User: How does a small protein grip a site that combines an exposed strand edge, a hydrophobic patch and charges of both signs? The target is a bacterial arginine repressor, and the binder is a 63-residue minibinder.

Target: MSEGTNGAPASRAARQARIRDLVAAGHVSSQSELGQRLAEEGMAVSQGTLSRDLVEIGAVRGRDLEGNPCYTIPSGEHPSDVTTGSPAWTRLARLTRELCTGVQHNDSLVVLKTPPGAAQYFGSAIDKAGSAVILGTIAGDDTIALICARGIGADELADAFREMAETGAPAALLAHG

Starting binder: SPPRVLRLRLINPQDDEDVEEVKEVVRSILKSGYRLELEPDENSPDDPFMRRVYERLQRLISR

Computed backbone of the complex, before any changes:
């Protein structure tokens, strides 16, 4: 099948270029909003197509200057600014040194151990740091499972937490969200 | 003895494929007999994508 079928309204490349422009303007807070804007311009696509487009252009969910959710494309900014000087990342690293008593993993999950009663607090600190390499956490009383983002090895994420547990300093992997 | 209720926090799922990864983990935990509670969305409460994700995960957890 020809991949160059590009009549009006749009090819995939043209659509993704438009999505990049809309995201760069900083006014896209959801896929639903993005879909509506594209439809208004004659580029209506399914939600699944939008999700693929966002991944392919490297867009991630973040927050704007007012704290509202928005999509951003991390490029040309400070790729390591989260690792240097961010209070949330510095605090997470310190807490990991103080609270993380063990790190294990299998192929898809990282398991962190804590003192009894500390897992919810530690999980909240991970959430506030907001790493793009972690999709979510599941916390009990003394145990937290980390769900890895696609393309991130559980062994890599486990090593990052072991490093923070030993040093108290932010790990580069967690900052490159 | 420790409670058997686990708490799930979503951090940064980007698309439906990320959500499916989370759902597979949730299914595995529920099969193991744990109870799971989804923590409220404090980061993106008005985002329609995240609202739909929370609704889908809540249905999975509840049954």
């Amino acid at each position: 099948m020809s991949e160059g079928t590009n009549g009006a309204p749009a090819s995939r490349a043209a659509r993704q270029a438009r999505i990049r422009d809309l995201v760069a303007a900083g006014h896209v807070s959801s896929q639903s909003e993005l879909g509506q804007r594209l439809a208004e311009e004659g580029m209506a696509v399914s939600q699944g197509t939008l999700s693929r487009d966002l991944v392919e252009i490297g867009a991630v969910r973040g927050r704007d200057l007012e704290g509202n959710p928005c999509y951003t494309i991390p490029s040309g900014e400070h790729p390591s600014d989260v690792t240097t000087g961010s209070p949330a990342w510095t605090r997470l690293a310190r807490l990991t040194r103080e609270l993380c008593t063990g790190v294990q993993h299998n192929d898809s999950l990282v398991v962190l151990k804590t003192p009894p009663g500390a897992a919810q607090y530690f999980g909240s600190a991970i959430d506030k740091a907001g790493s793009a390499v972690i999709l979510g956490t599941i916390a009990g009383d003394d145990t937290i499972a980390l769900i890895c983002a696609r393309g991130i090895g559980a062994d890599e994420l486990a090593d990052a937490f072991r490093e923070m547990a030993e040093t108290g300093a932010p790990a580069a992997l967690l900052a490159h969200g | 003895s420790p409670p058997r209720v686990l708490r799930l926090r979503l951090i940064n799922p980007q698309d439906d494929e990320d959500v499916e990864e989370v759902k597979e983990v949730v299914r595995s935990i529920l099969k193991s007999g744990y109870r799971l509670e989804l923590e409220p969305d404090e980061n993106s409460p008005d985002d329609p994508f995240m609202r739909r994700v929370y609704e889908r995960l809540q249905r999975l957890i509840s049954r």

Advisor: It has to replace the water around polar groups with suitable partners while covering the nonpolar surface. All structures and binding effects here are computed predictions rather than measurements.

Initially, the binder's first strand and the following loop form backbone hydrogen bonds with target L135, T137 and A139. Its first helix covers target L109, L135, I138 and I147, while binder D15, E17 and D18 form salt bridges with target R150. Each design adds mutations to the best design so far.

User: What does R7Y+Q14E+D47R do?

Advisor: It is predicted to be neutral, so the starting design stays. Binder Y7 keeps the strand contacts with target Q120 and A139. In the loops, E14 gains contact with target Q31 and a salt bridge to target R61, but D47R turns a salt bridge with that same arginine into a meeting of like charges. These effects may cancel.

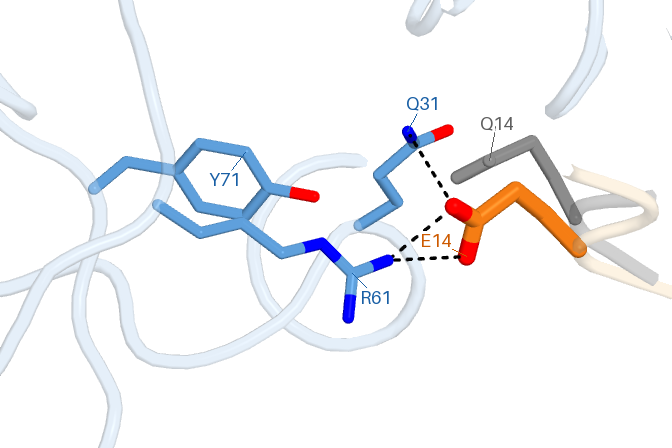
Q14E near target Q31, R61 and Y71, with the old binder overlaid on the new pose, the old side chain gray, the new one orange and target residues blue. Dashes in these pictures mark polar contacts in a single prediction; only those that persist from model to model count as bonds in the text.

User: And L36F?

Advisor: It ranks higher and is carried forward. On the binder's second strand, leucine only grazes target I138, whereas phenylalanine packs against it. The larger ring probably covers this hydrophobic spot better, although binder I29 loses its own contact there.

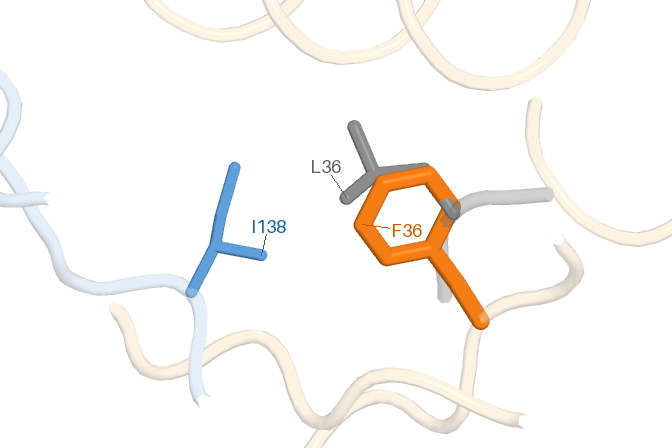
L36F beside target I138.

User: What about F49Q?

Advisor: Predicted affinity is far lower. In the best design so far, F49 in the second helix rests against target R61. Glutamine holds no lasting contact, and the binder shifts. The ring may help position the binder or support its fold.

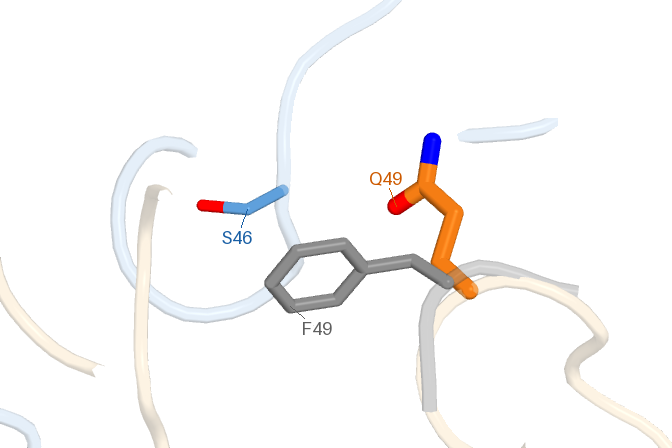
F49Q with target S46, the old binder overlaid on the new pose.

User: How does E17L fare?

Advisor: It is strongly disfavored by the calculation. E17, in the binder's first helix, lies against target R150 and forms a salt bridge with it. With leucine, no reliable binding arrangement emerges, suggesting that nonpolar bulk cannot replace the charge pairing.

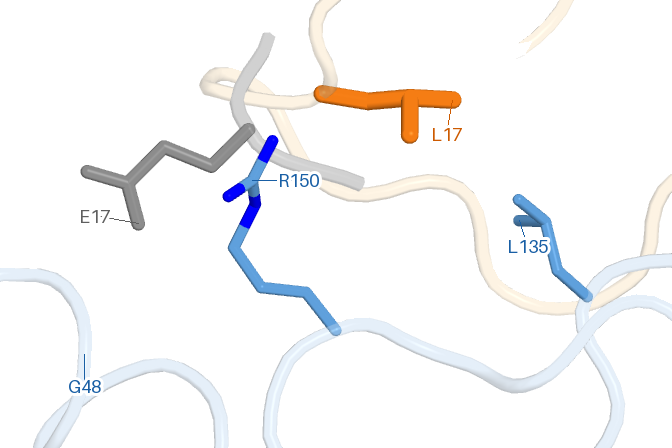
E17L with target G48, L135 and R150.

User: What happens with L8E?

Advisor: That design ranks far worse. L8 on the binder's first strand contacts target I138, and the glutamate variant cannot be placed with confidence. Burying a charge against this nonpolar surface is probably costly.

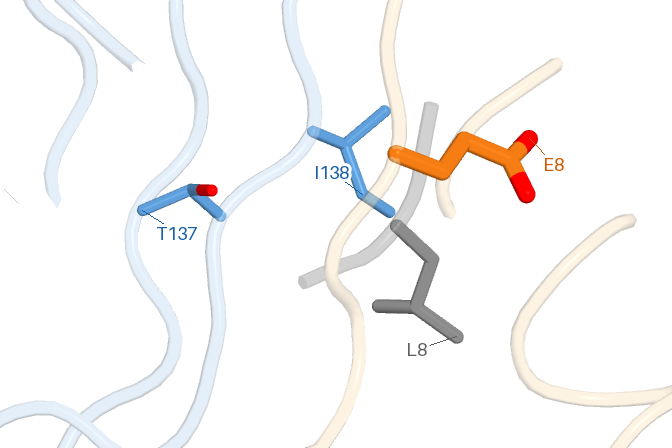
L8E beside target T137 and I138.

User: And L8F at the same position?

Advisor: It also ranks far worse, and its placement is uncertain. Being hydrophobic is evidently not enough: the space beside target I138, or within the binder, may fit leucine but not a rigid ring.

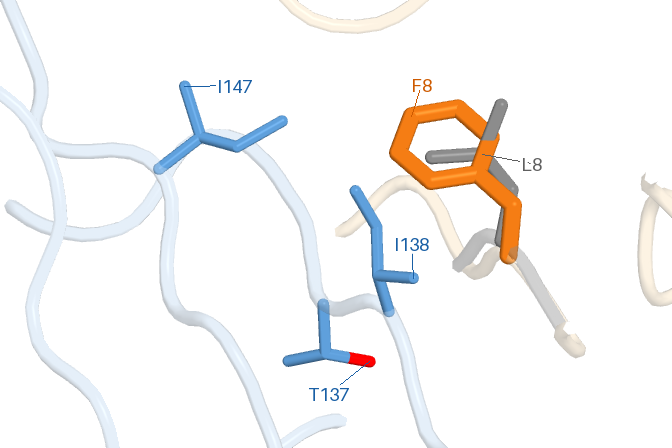
L8F with target T137, I138 and I147.

User: What does L6F+R9F+D46W give?

Advisor: Predicted affinity is lower. On the binder's first strand, F6 extends its contact beyond target I138 to A139 and G140. Binder F9 keeps the backbone bond to target T137 but leaves target G123 and S124 for D127. Binder loop position 46 stays peripheral. A ring beside a carboxylate may be a poor match, but no mutation can be blamed separately.

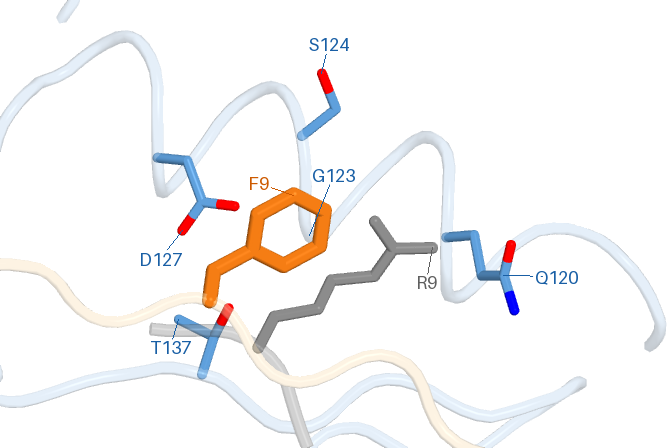
R9F with target Q120, G123, S124, D127 and T137.

User: How about I11D?

Advisor: The mutation is predicted to be deleterious. Binder loop residue I11 nestles among target I126, D127, G130, I134 and G136. Aspartate retains the backbone bond to target L135 and touches target I134 and L135, but gives up the other packing and brings its charge near target D127. Lost burial and repulsion probably both contribute.

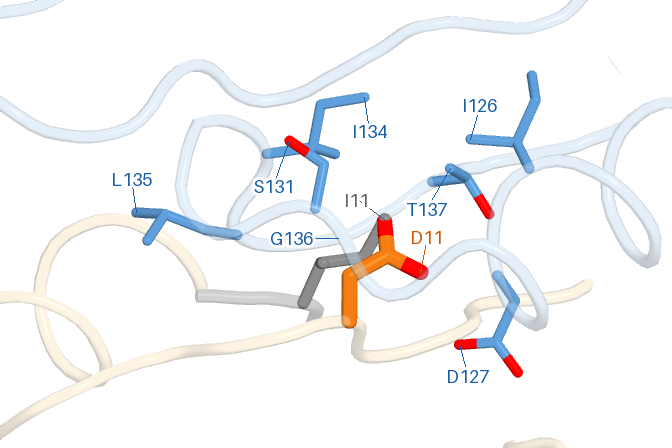
I11D with target I126, D127, I134, L135 and G136.

User: And N12S+Q14L+D47L?

Advisor: This design ranks lower. Binder S12 meets target R61, abandoning the backbone bonds that N12 makes with target I134 and L135. Binder L14 trades hydrogen bonds with target R61 and Y71 for contact with target L135, and position 47 loses a glancing contact with target P69. The binder shifts, and its R9 and I11 lose some packing. Disrupted loop bonding is a plausible cause, though the mutations are not isolated.

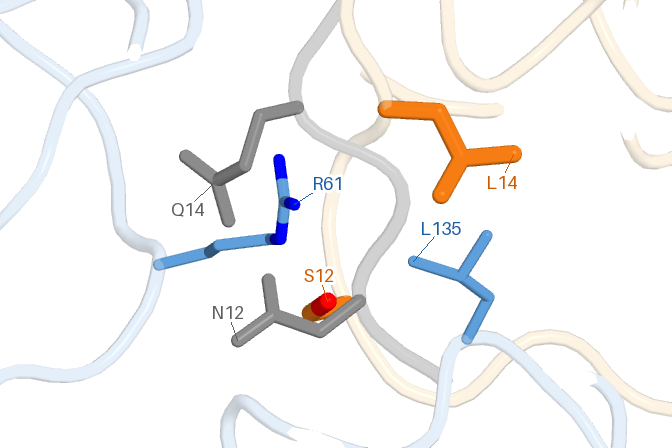
N12S+Q14L near target R61 and L135, the old binder overlaid on the new pose.

User: What is the effect of V22R?

Advisor: Predicted affinity is much lower. V22 on the binder's first helix sits against target L135 and I147, and with arginine no convincing complex emerges. A long, charged side chain is probably hard to accommodate on that hydrophobic patch.

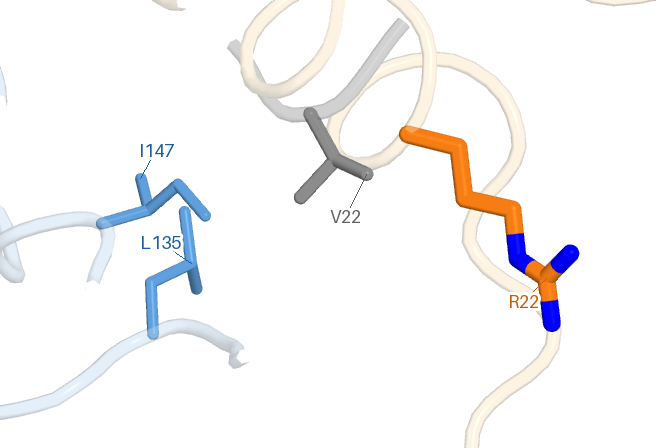
V22R beside target L135 and I147.

User: What about R7A?

Advisor: It is favored by the calculation and joins L36F in the best design so far. Like arginine, alanine at this strand position touches target Q120 and keeps the backbone bond to target A139. Elsewhere, binder R9 gains a salt bridge with target D127, and binder E21 gains contact with target L135. Trimming the side chain may let the interface settle more closely.

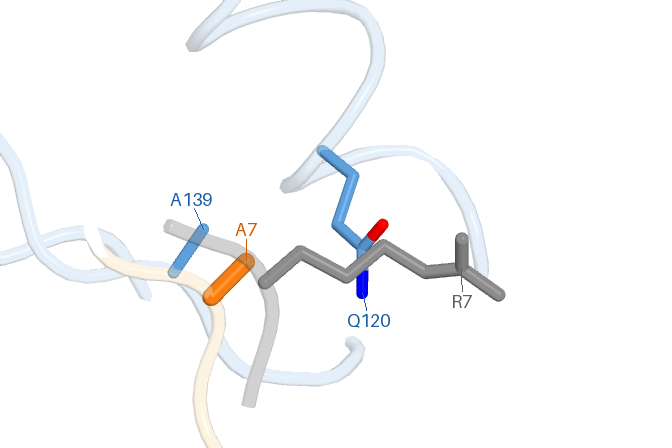
R7A beside target Q120 and A139.

User: How does P13V fare?

Advisor: It ranks better and is kept. The binder's loop proline offers a backbone hydrogen bond to target R61, whereas valine packs against target L135. Binder N12 also gains a hydrogen bond to the backbone of target A132. Added nonpolar contact and a less constrained backbone could both help.

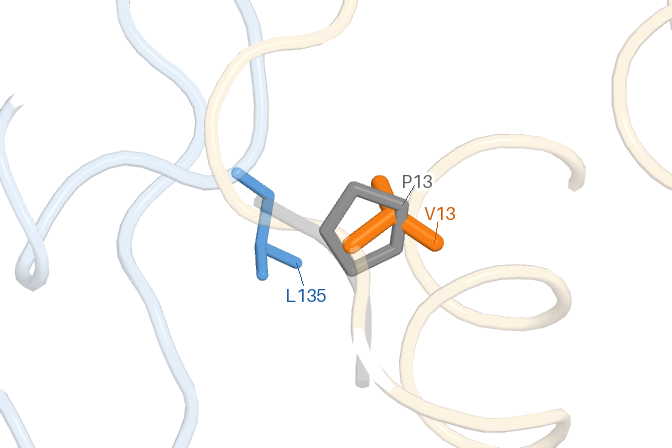
P13V beside target L135, the old binder overlaid on the new pose.

User: What does R4I+N12G+I29F do?

Advisor: Predicted affinity is higher, and all three mutations carry forward. In the binder's first helix, I29 only brushes target I138, while F29 lies against both it and target L109. Binder G12 gives up contact with target A132 but keeps the backbone bonds to target I134 and L135. Binder loop position 4 has no stable contact either way, and binder L8 loses its packing on target I138. The new ring is a plausible contributor, but its share is unknown.

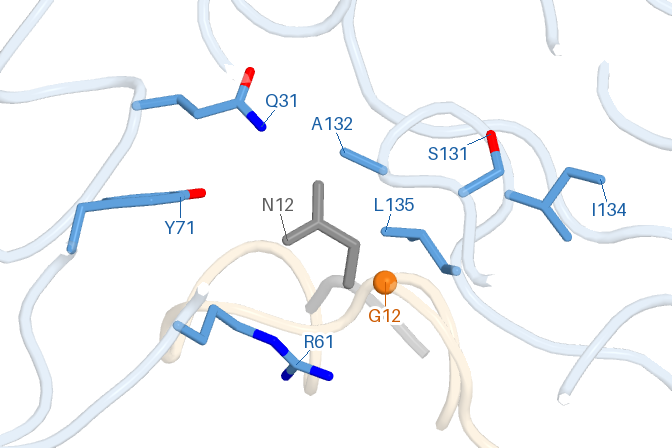
N12G with target R61, A132, I134 and L135.

User: And L10Q?

Advisor: It ranks far lower, with no dependable placement. L10 on the binder's first strand only skims target D127, L135 and G136, so the contacts do not explain this. Leucine may instead stabilize the binder's fold.

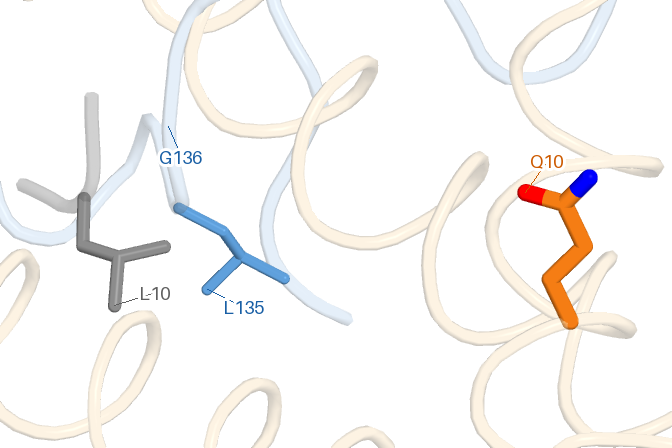
L10Q near target L135 and G136, the variant overlaid on the earlier pose.

User: What happens with F49Y?

Advisor: The ranking is about the same, so F49 stays. Neither ring in the binder's second helix steadily touches the target in this background. Alongside F49Q, this suggests that an aromatic residue serves the binder's own structure here.

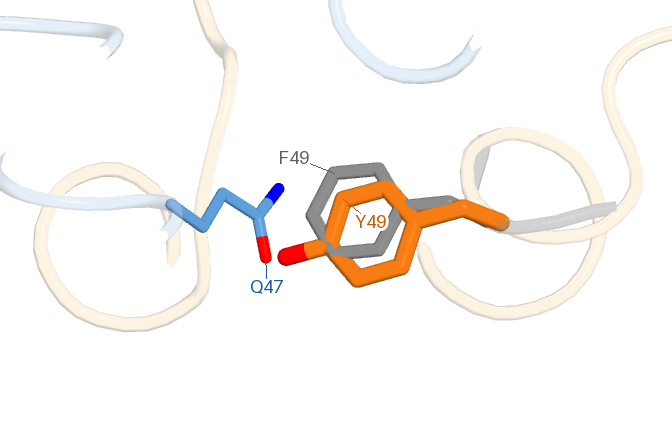
F49Y with target Q47, the old binder overlaid on the new pose.

User: How about D15L?

Advisor: It is predicted to be strongly deleterious. Leucine removes the binder loop carboxylate that pairs with target R150, and the bound arrangement becomes uncertain. As with E17L, the charge appears important even with other acidic residues nearby.

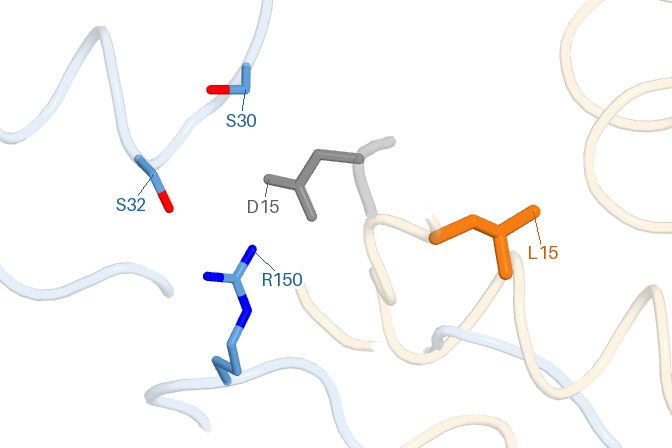
D15L with target S30, S32 and R150, the variant overlaid on the earlier pose.

User: And R9Q+D47I+P48R?

Advisor: The calculation strongly disfavors it and yields no trustworthy placement. Beforehand, binder R9 touches target S124 and pairs with target D127, while binder D47 in a loop and P48 in the second helix make little or no contact. Losing the salt bridge may matter, but so may disturbing that helix.

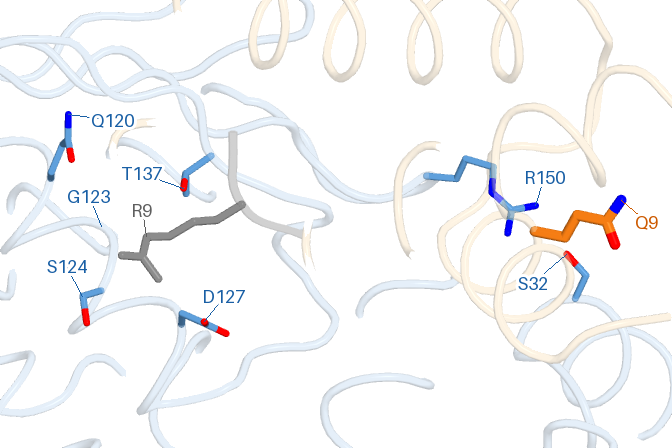
R9Q with target S124, D127 and T137, the variant overlaid on the earlier pose.

User: Which design is best overall?

Advisor: The one carrying R4I+A7's parent mutation R7A+N12G+P13V+I29F+L36F ranks far better than the start, and its interface is predicted with confidence.

Final binder: SPPIVLALRLIGVQDDEDVEEVKEVVRSFLKSGYRFELEPDENSPDDPFMRRVYERLQRLISR

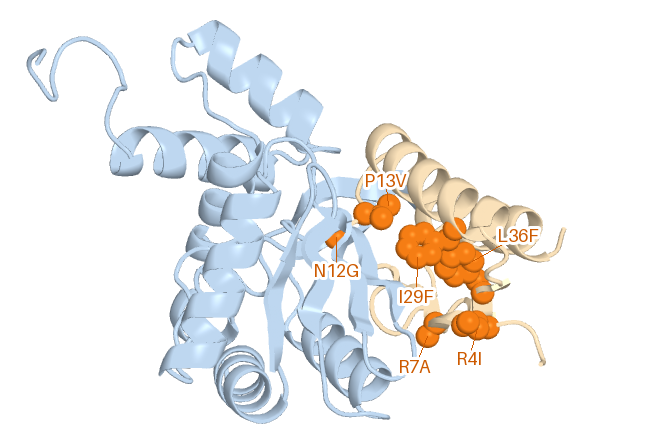
The whole final complex, with the target pale blue, the binder pale orange and side chains that differ from the start as orange spheres.

User: What does this target want from a binder?

Advisor: The predictions favor a strand and loop whose backbone, at binder positions 7, 9, 11 and 12, pairs with target A139, T137, L135 and I134. Small side chains suffice at 7 and 12. Binder I11, V13, V22 and V25 supply aliphatic packing, while L6, F29 and F36 cover target I138. Around these, the predictions favor acidic binder residues at 15, 17 and 18 facing target R150, arginine at 9 facing target D127, and a hydrogen bond from binder Q14 to target Y71.

They also favor keeping leucine at binder positions 8 and 10 and an aromatic ring at 49, even where direct contact is slight. Avoid charges at 8, 11 and 22, a bulky ring at 8, and nonpolar replacements for the acids at 15 and 17.